User: The target is a thiamine biosynthesis protein from Propionibacterium freudenreichii: MKVIINGEATQVDADTVAALVSQRTGRALAPDGTPADGGRLGLAVALNDEVVLRRNWHATPLTEGATIEIVTATQGG

The starting antibody Fv is: VH: QVQLVQSGAEVKKPGSSVKVSCKASGGLRLNGVFILSWVRQAPGQGLEWMGGIVPILDAANYAQKFQGRVTITADESTSTAYMELSSLRSEDTAVYYCARFRGYSGMDVWGQGTTVTVSS VL: DIQMTQSPSSVSTSVGDRVTITCRASQDISKKLAWYQQKPGKAPKLLIYDASTLQSGVPSRFSGSGSGTDFTLTISTLQPEDFATYYCQQYYSSSPTFGGGTKVDIK

The predicted pose of the binder on its target:
């Protein structure tokens, strides 16, 4: 499906926020959105201008033309 | 409308610290997905990025020049971010801005600026 | 840090003129470049992001181009309210940096 990630039209093969995050980070996620390896996941997600908390990523579907904003803990500006 | 409102002007002595506040209001909240950046401008000079924080992650990053002297924090309960600069010297005299940065679209909301004057 | 070199540092010009400002990055920054306008005593105002995308509410006489290391801001027909200082800024790295600024003054 086609979505807009950080202002850029992007073709994705993901149907949930969790799947998208897993693909972009290369990390497997538990159902609550924590990395399966037990480390920290340093990013935050908004879908259609609403924050999607990590515990809700698994249950949050993506739809065609969705607007997704992702920031990481290492970004400064 | 969305705003960043900063604390008032300060006059400081060399060697002291300053803490500038930046409050999000008008529909802008610190529990959103963005970076809050701090940029300063000395009199007659250009813009200089100091650091930023992703408030929802409580994750701050600093320009190498300011590493060790600057601390950036956020308090989501009051929708207020803070920048503290220590060991002040005369060349720290500047206007200090906070600005929202979404990571992909530049700094689209700016505070009004806080003038900090460092003099003996 | 990625150094951003703006030129010219100033330009004297007249209402109605075409103004071109350039910005060069010390390394490839893709299109991760913004342009700001600043008037004396005011905060900067975002004009353009992603090298060429106009911010909402910015007049169409402003345009941006470039990718990689060389970028241009153009004002096609200068208006009286366009006398200001203009800054480029990269946000390719986690440590964004600004150009030195270009002051656009009345001739």
């Amino acid at each position: 499906m086609k979505v807009i990630i950080n202002g850029e039209a992007t073709q994705v093969d993901a149907d949930t926020v969790a799947a998208l995050v897993s693909q972009r980070t290369g990390r497997a996620l538990a159902p609550d959105g924590t990395p399966a390896d037990g480390g920290r996941l340093g990013l935050a997600v908004a879908l259609n201008d609403e924050v999607v908390l990590r515990r809700n990523w698994h249950a949050t579907p993506l739809t065609e033309g969705a607007t997704i904003e992702i920031v990481t803990a290492t970004q400064g500006g | 409308q969305v705003q960043l409102v900063q604390s008032g002007a300060e006059v400081k002595k060399p060697g002291s610290s300053v803490k500038v506040s930046c409050k999000a209001s008008g529909g802008l909240r610190l529990n959103g997905v963005f970076i809050l950046s701090w940029v300063r401008q000395a009199p007659g000079q250009g813009l200089e990025w100091m650091g930023g924080i992703v408030p929802i992650l409580d994750a701050a990053n600093y320009a190498q020049k300011f590493q060790g002297r600057v601390t950036i924090t956020a308090d989501e309960s009051t929708s207020t971010a803070y920048m503290e600069l220590s060991s002040l010297r005369s060349e720290d005299t500047a206007v200090y801005y906070c600005a929202r940065f979404r990571g992909y679209s530049g700094m689209d909301v700016w505070g009004q600026g806080t003038t900090v004057t460092v003099s003996s | 840090d990625i150094q951003m070199t703006q030129s010219p540092s100033s330009v004297s010009t007249s209402v109605g003129d075409r103004v071109t400002i350039t910005c060069r990055a010390s390394q490839d920054i893709s299109k991760k470049l913004a342009w700001y306008q600043q008037k004396p005593g005011k905060a900067p105002k975002l004009l353009i992001y992603d090298a060429s995308t106009l911010q909402s509410g910015v007049p169409s006489r402003f345009s941006g181009s470039g990718s990689g290391t060389d970028f241009t801001l153009t004002i096609s027909t200068l208006q009286p309210e366009d006398f200001a200082t203009y800054y480029c800024q990269q946000y390719y790295s986690s440590s964004p940096t600004f150009g030195g600024g270009t002051k656009v003054d009345i001739k």

Where do they meet?

Expert: The antibody covers the target's strands around Ala44 and Val71, and its tail, Ala73 to Gly77. Heavy-chain Val33 and Leu57 lie against the strands, while heavy-chain Arg102 and Tyr104 engage target Glu69. Both chains surround the tail. Numbering is sequential along each chain. All structures and binding outcomes here come from computation, not experiment.

User: What does heavy-chain S37F do?

Expert: The predicted effect is negative, so the start remains the running best. In CDR-H1, Ser37 hydrogen-bonds to the backbone of target Gly76, whereas phenylalanine finds no lasting contact. Heavy-chain Trp49 also loses its bond to that glycine, suggesting that the ring crowds the tail.

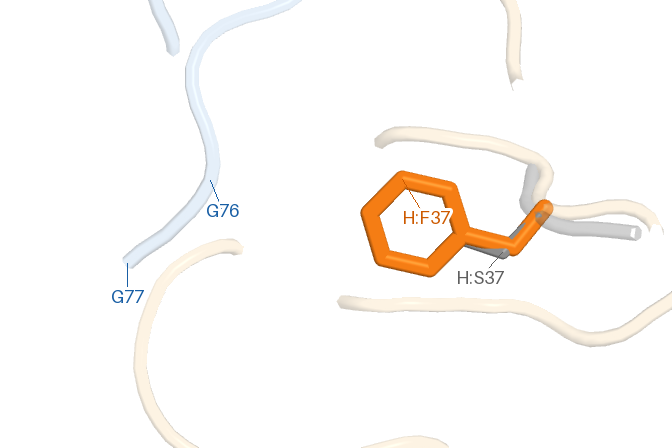
Heavy-chain S37F beside target Gly76 and Gly77, with the old side chain gray, the new one orange and target residues blue. Throughout, dashed lines are the polar contacts of just the one model drawn; some don't hold up in repeat predictions, and the text doesn't count them.

User: And light-chain S94D/P96S?

Expert: This design is superior by the score and becomes the running best. In CDR-L3, Asp94 keeps the backbone bond to target Gly76, adds bonds to Thr74 and Gly77, and touches Gln75. Ser96 hydrogen-bonds to the backbone of target Gly77, where proline only packed, and light-chain Gln89 bonds there too. Polar partners plausibly suit the tail's exposed backbone, but this comparison cannot separate the swaps.

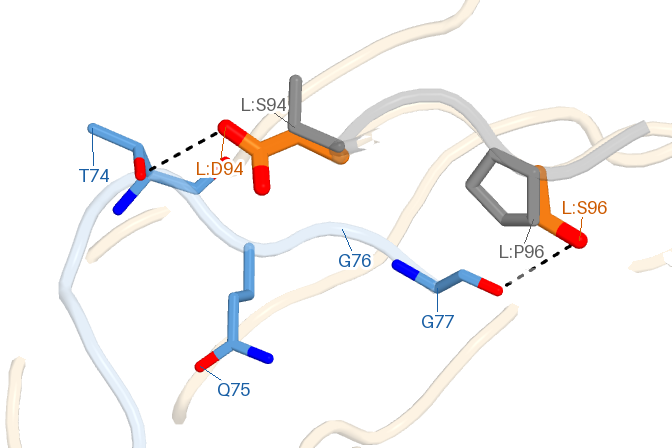
Light-chain S94D/P96S with target Thr74 through Gly77.

User: What about heavy-chain I35V/R102V?

Expert: It is inferior by the score and is dropped. The shorter CDR-H1 Val35 keeps target Gln75 but loses Gly76. In CDR-H3, Val102 only grazes target Glu69, where arginine forms a salt bridge. Either loss could matter.

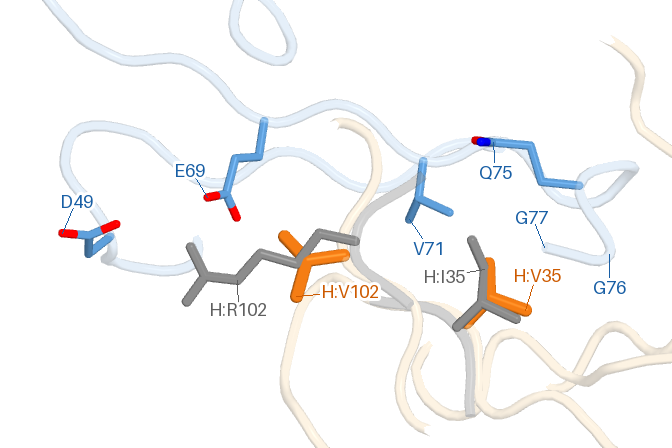
Heavy-chain I35V/R102V near target Glu69, Gln75 and Gly76.

User: How does heavy-chain L57W fare?

Expert: The predicted effect is strongly negative, so leucine stays. In CDR-H2 it rests against target Leu43, Ala44, Thr72 and Ala73. Tryptophan gains a bond to the Leu43 backbone but loses Thr72 and Ala73, and heavy-chain Ser37 and Trp49 switch their bonds from target Gly76 to Gly77. The ring may be too bulky where the tail leaves the strand.

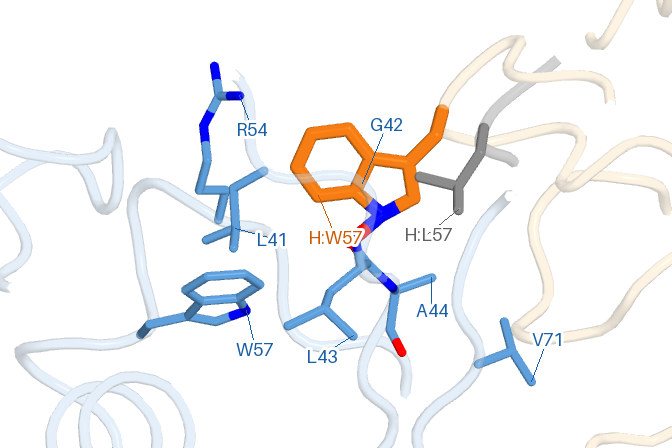
Heavy-chain L57W near target Leu43, Ala44 and Val71.

User: What happens with heavy-chain V33L?

Expert: The design is inferior by the score and is set aside. In CDR-H1, leucine keeps valine's contacts with target Ala44 to Ala46 and Val71, but trades Val51 for Glu69. The tail's bonds again shift toward Gly77. A compact side chain probably fits this hydrophobic surface better.

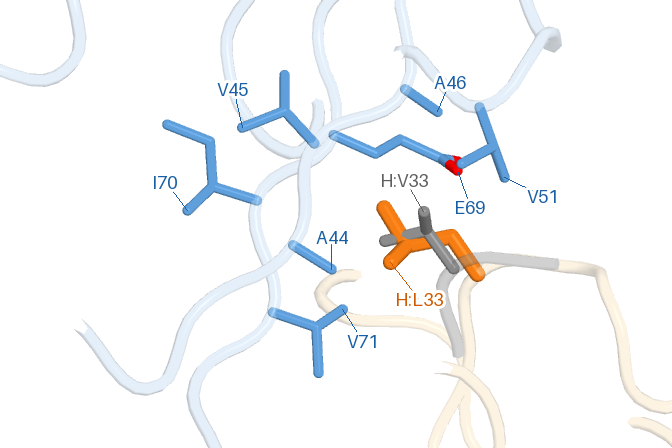
Heavy-chain V33L among target Ala44, Ala46, Val51, Glu69 and Val71.

User: And heavy-chain Y104S?

Expert: Here the predicted effect is positive, giving a new running best. The CDR-H3 tyrosine lies against target Asn6, Gly7 and Glu69. Serine gives up Gly7 but hydrogen-bonds to Glu69 through both backbone and side chain. Its small size may let the loop approach the carboxylate. Heavy-chain Ser37 and Trp49 switch to target Gly77 here too, so that shift alone does not signal a loss.

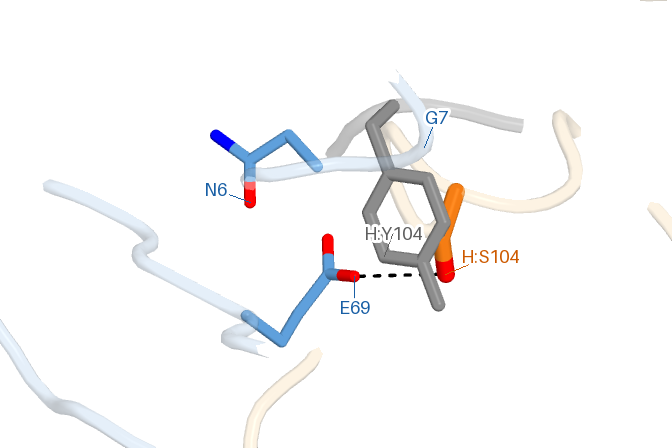
Heavy-chain Y104S with target Asn6, Gly7 and Glu69, the old binder overlaid on the new pose.

User: What does heavy-chain S37P give?

Expert: A design inferior by the score, so serine remains. Its hydroxyl now bonds to the backbone of target Gly77, while proline cannot donate a hydrogen bond and only brushes the tail. Since phenylalanine also forfeits the tail bond, a small donor seems preferred.

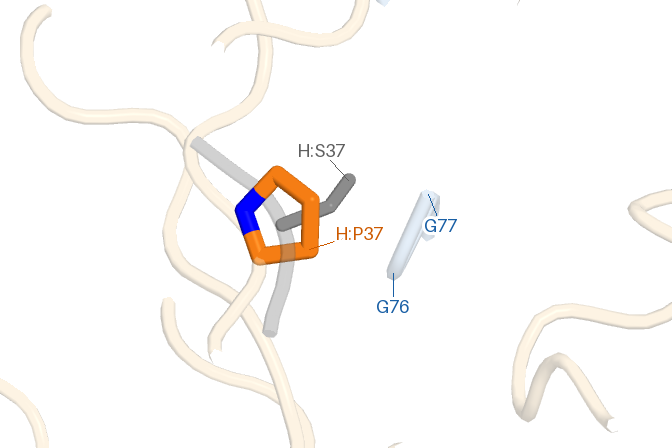
Heavy-chain S37P beside target Gly76 and Gly77.

User: How about heavy-chain G103R?

Expert: The predicted effect is neutral, and the swap is not kept. In CDR-H3, arginine retains glycine's backbone bond to target Glu69 and reaches Asn6. A salt bridge between light-chain Lys32 and target Glu8 disappears, possibly offsetting that contact.

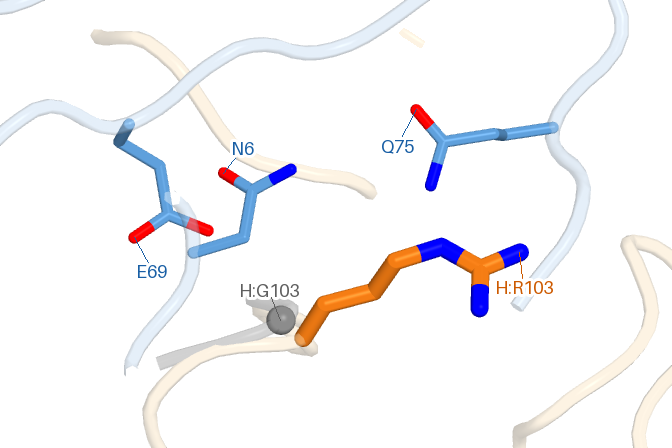
Heavy-chain G103R with target Asn6, Glu69 and Gln75.

User: And the light-chain reversal D94S?

Expert: It is about level by the score, so the running best keeps Asp94. Aspartate touches target Thr74 and shares a backbone bond with Gly76, whereas serine only skims the tail. These contacts appear dispensable, pointing to P96S as the likelier source of the earlier light-chain gain.

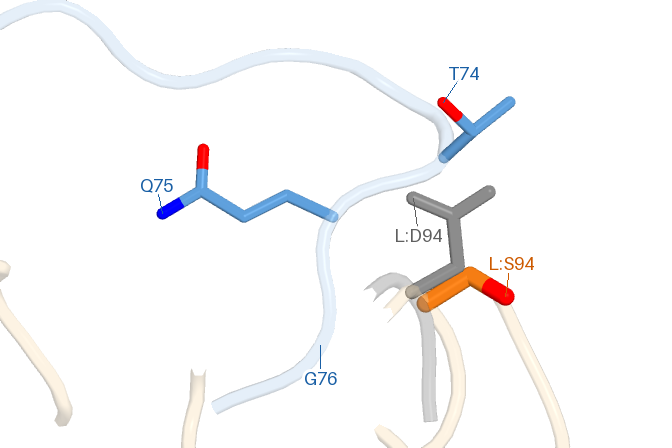
Light-chain D94S alongside target Thr74, Gln75 and Gly76.

User: What comes of heavy-chain I56M?

Expert: The score is essentially unchanged, and isoleucine stays. This CDR-H2 residue touches target Val51, and methionine adds Ala44. Either hydrophobic side chain seems adequate.

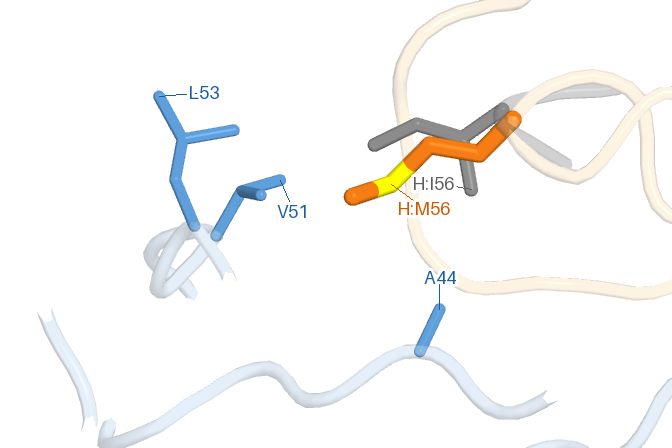
Heavy-chain I56M near target Ala44, Val51 and Leu53.

User: What about heavy-chain G103N?

Expert: Superior by the score, this design becomes the running best. Asparagine keeps the backbone bond to target Glu69, touches Asn6, and adds hydrogen bonds to Gln75 and the Ile70 backbone. Arginine here also reaches Asn6, and both designs lose the salt bridge to target Glu8, so the benefit probably comes from the short amide linking strand and tail.

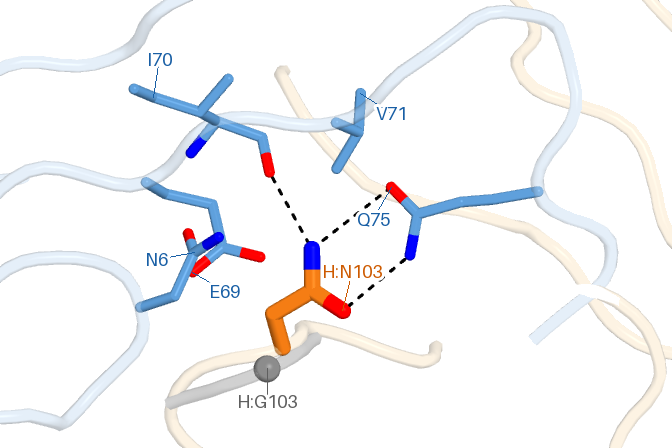
Heavy-chain G103N with target Asn6, Glu69, Ile70 and Gln75.

User: And heavy-chain F101W?

Expert: Its predicted effect is negative, so phenylalanine is retained. Either ring at this CDR-H3 position meets target Gly77, and the direct contacts do not explain the result. Elsewhere, heavy-chain Ile35 loses target Val71 and heavy-chain Asn61 loses its bond to target Thr74, perhaps because the larger ring disturbs the fit.

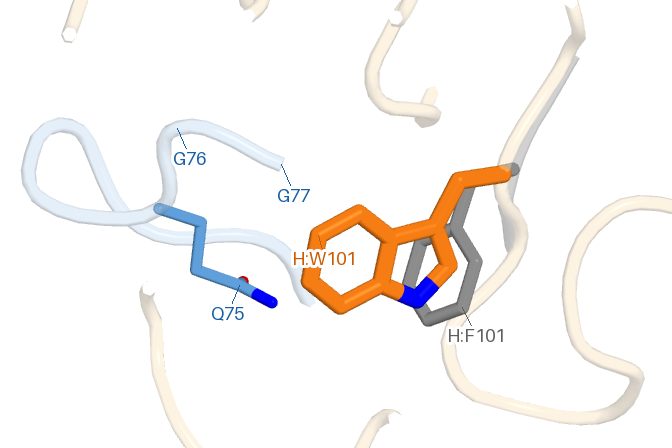
Heavy-chain F101W beside target Gln75 through Gly77.

User: How does heavy-chain G32E compare?

Expert: It roughly ties by the score and is not carried forward. Glycine and glutamate alike only graze target Val51 from CDR-H1, and the added charge finds no partner on the target.

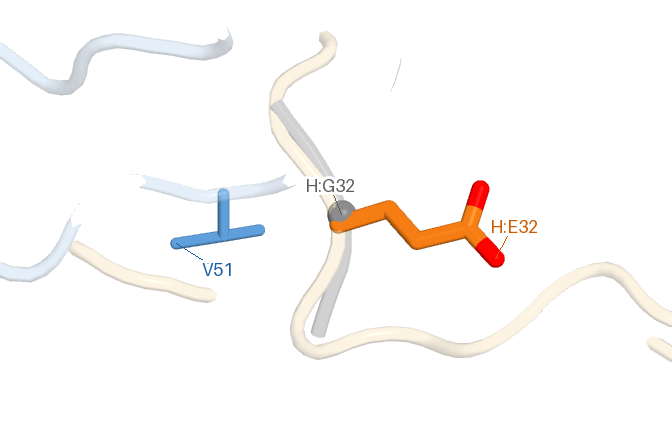
Heavy-chain G32E near target Val51.

User: What about N103R/D94T, heavy-chain and light-chain respectively?

Expert: Together their predicted effect is negative, and neither is kept. Heavy-chain Arg103 lacks asparagine's bonds to target Ile70 and Gln75. Light-chain Thr94 still bonds to target Thr74 and Gly76 but loses packing against Thr74 and Gln75. The earlier single swaps make the loss of asparagine the likelier cause, although D94T is untested alone.

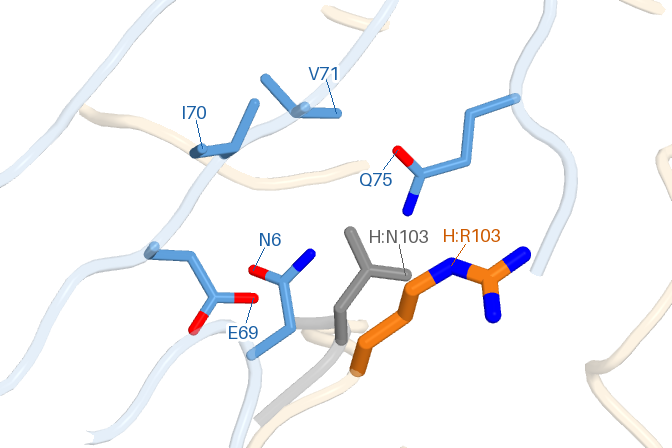
Heavy-chain N103R with target Asn6, Glu69, Ile70 and Gln75.

User: And light-chain D50N?

Expert: The predicted effect is negligible, so aspartate stays. It scarcely reaches target Gly7 from CDR-L2, while asparagine hydrogen-bonds to that backbone. A bond at the rim may gain little over one to water.

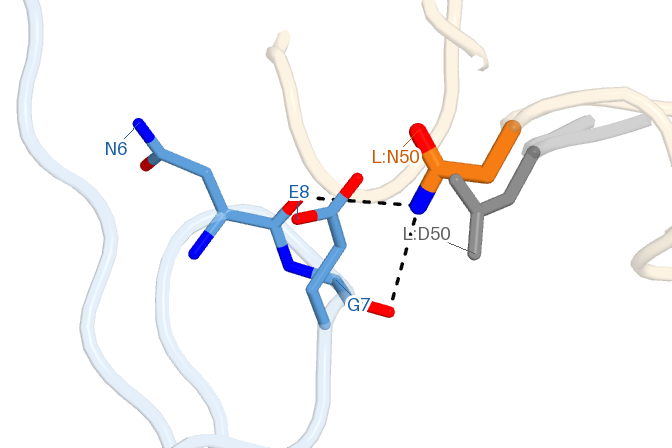
Light-chain D50N beside target Asn6, Gly7 and Glu8.

User: What does heavy-chain I35V do alone?

Expert: It is comparable by the score, and the running best stands. Valine keeps target Gly76 and Gly77 while giving up Val71 and Gln75. This tolerance suggests that R102V drives the loss in I35V/R102V, though the surrounding design now differs.

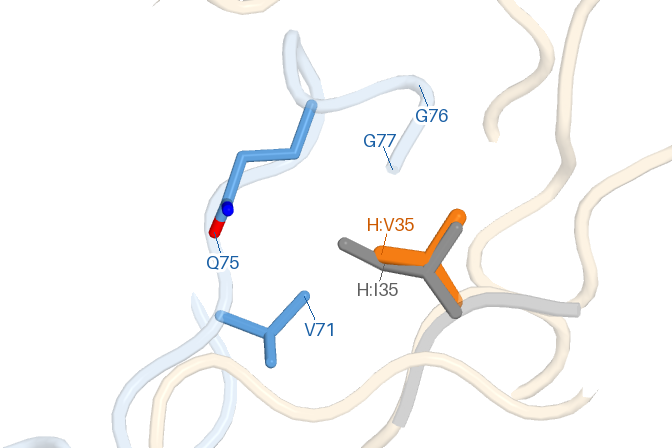
Heavy-chain I35V with target Val71 and Gln75 through Gly77.

User: Which design is best overall?

Expert: The one combining light-chain S94D/P96S with heavy-chain G103N/Y104S. It is far superior to the start by the score, and its interface is confidently predicted.

Its sequence is: VH: QVQLVQSGAEVKKPGSSVKVSCKASGGLRLNGVFILSWVRQAPGQGLEWMGGIVPILDAANYAQKFQGRVTITADESTSTAYMELSSLRSEDTAVYYCARFRNSSGMDVWGQGTTVTVSS VL: DIQMTQSPSSVSTSVGDRVTITCRASQDISKKLAWYQQKPGKAPKLLIYDASTLQSGVPSRFSGSGSGTDFTLTISTLQPEDFATYYCQQYYSDSSTFGGGTKVDIK

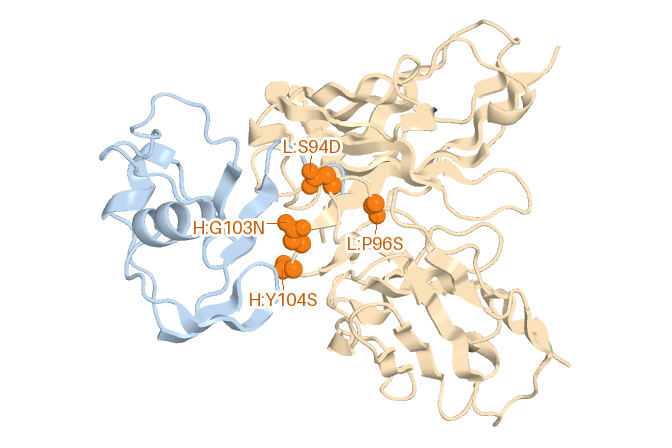
The final complex, target pale blue and binder pale orange, with side chains that differ from the start as orange spheres.

User: So what does this target want from a binder?

Expert: The predictions favor compact hydrophobic residues over the target's strands, especially heavy-chain Val33 and Leu57. Around the tail, they favor hydrogen-bond donors at heavy-chain Ser37 and probably light-chain Ser96, although the latter's own bond is not evident in the final model. Heavy-chain Ile35, Trp49, Asn61 and Phe101, with light-chain Gln89 and Asp94, complete that pocket. Near target Glu69, they favor the short polar heavy-chain Asn103 and Ser104, and probably keeping Arg102.

They disfavor extra bulk at heavy-chain 33, 101 and above all 57, and losing the hydroxyl at heavy-chain 37. Extra contacts from heavy-chain 56 or light-chain 50 do little for predicted binding.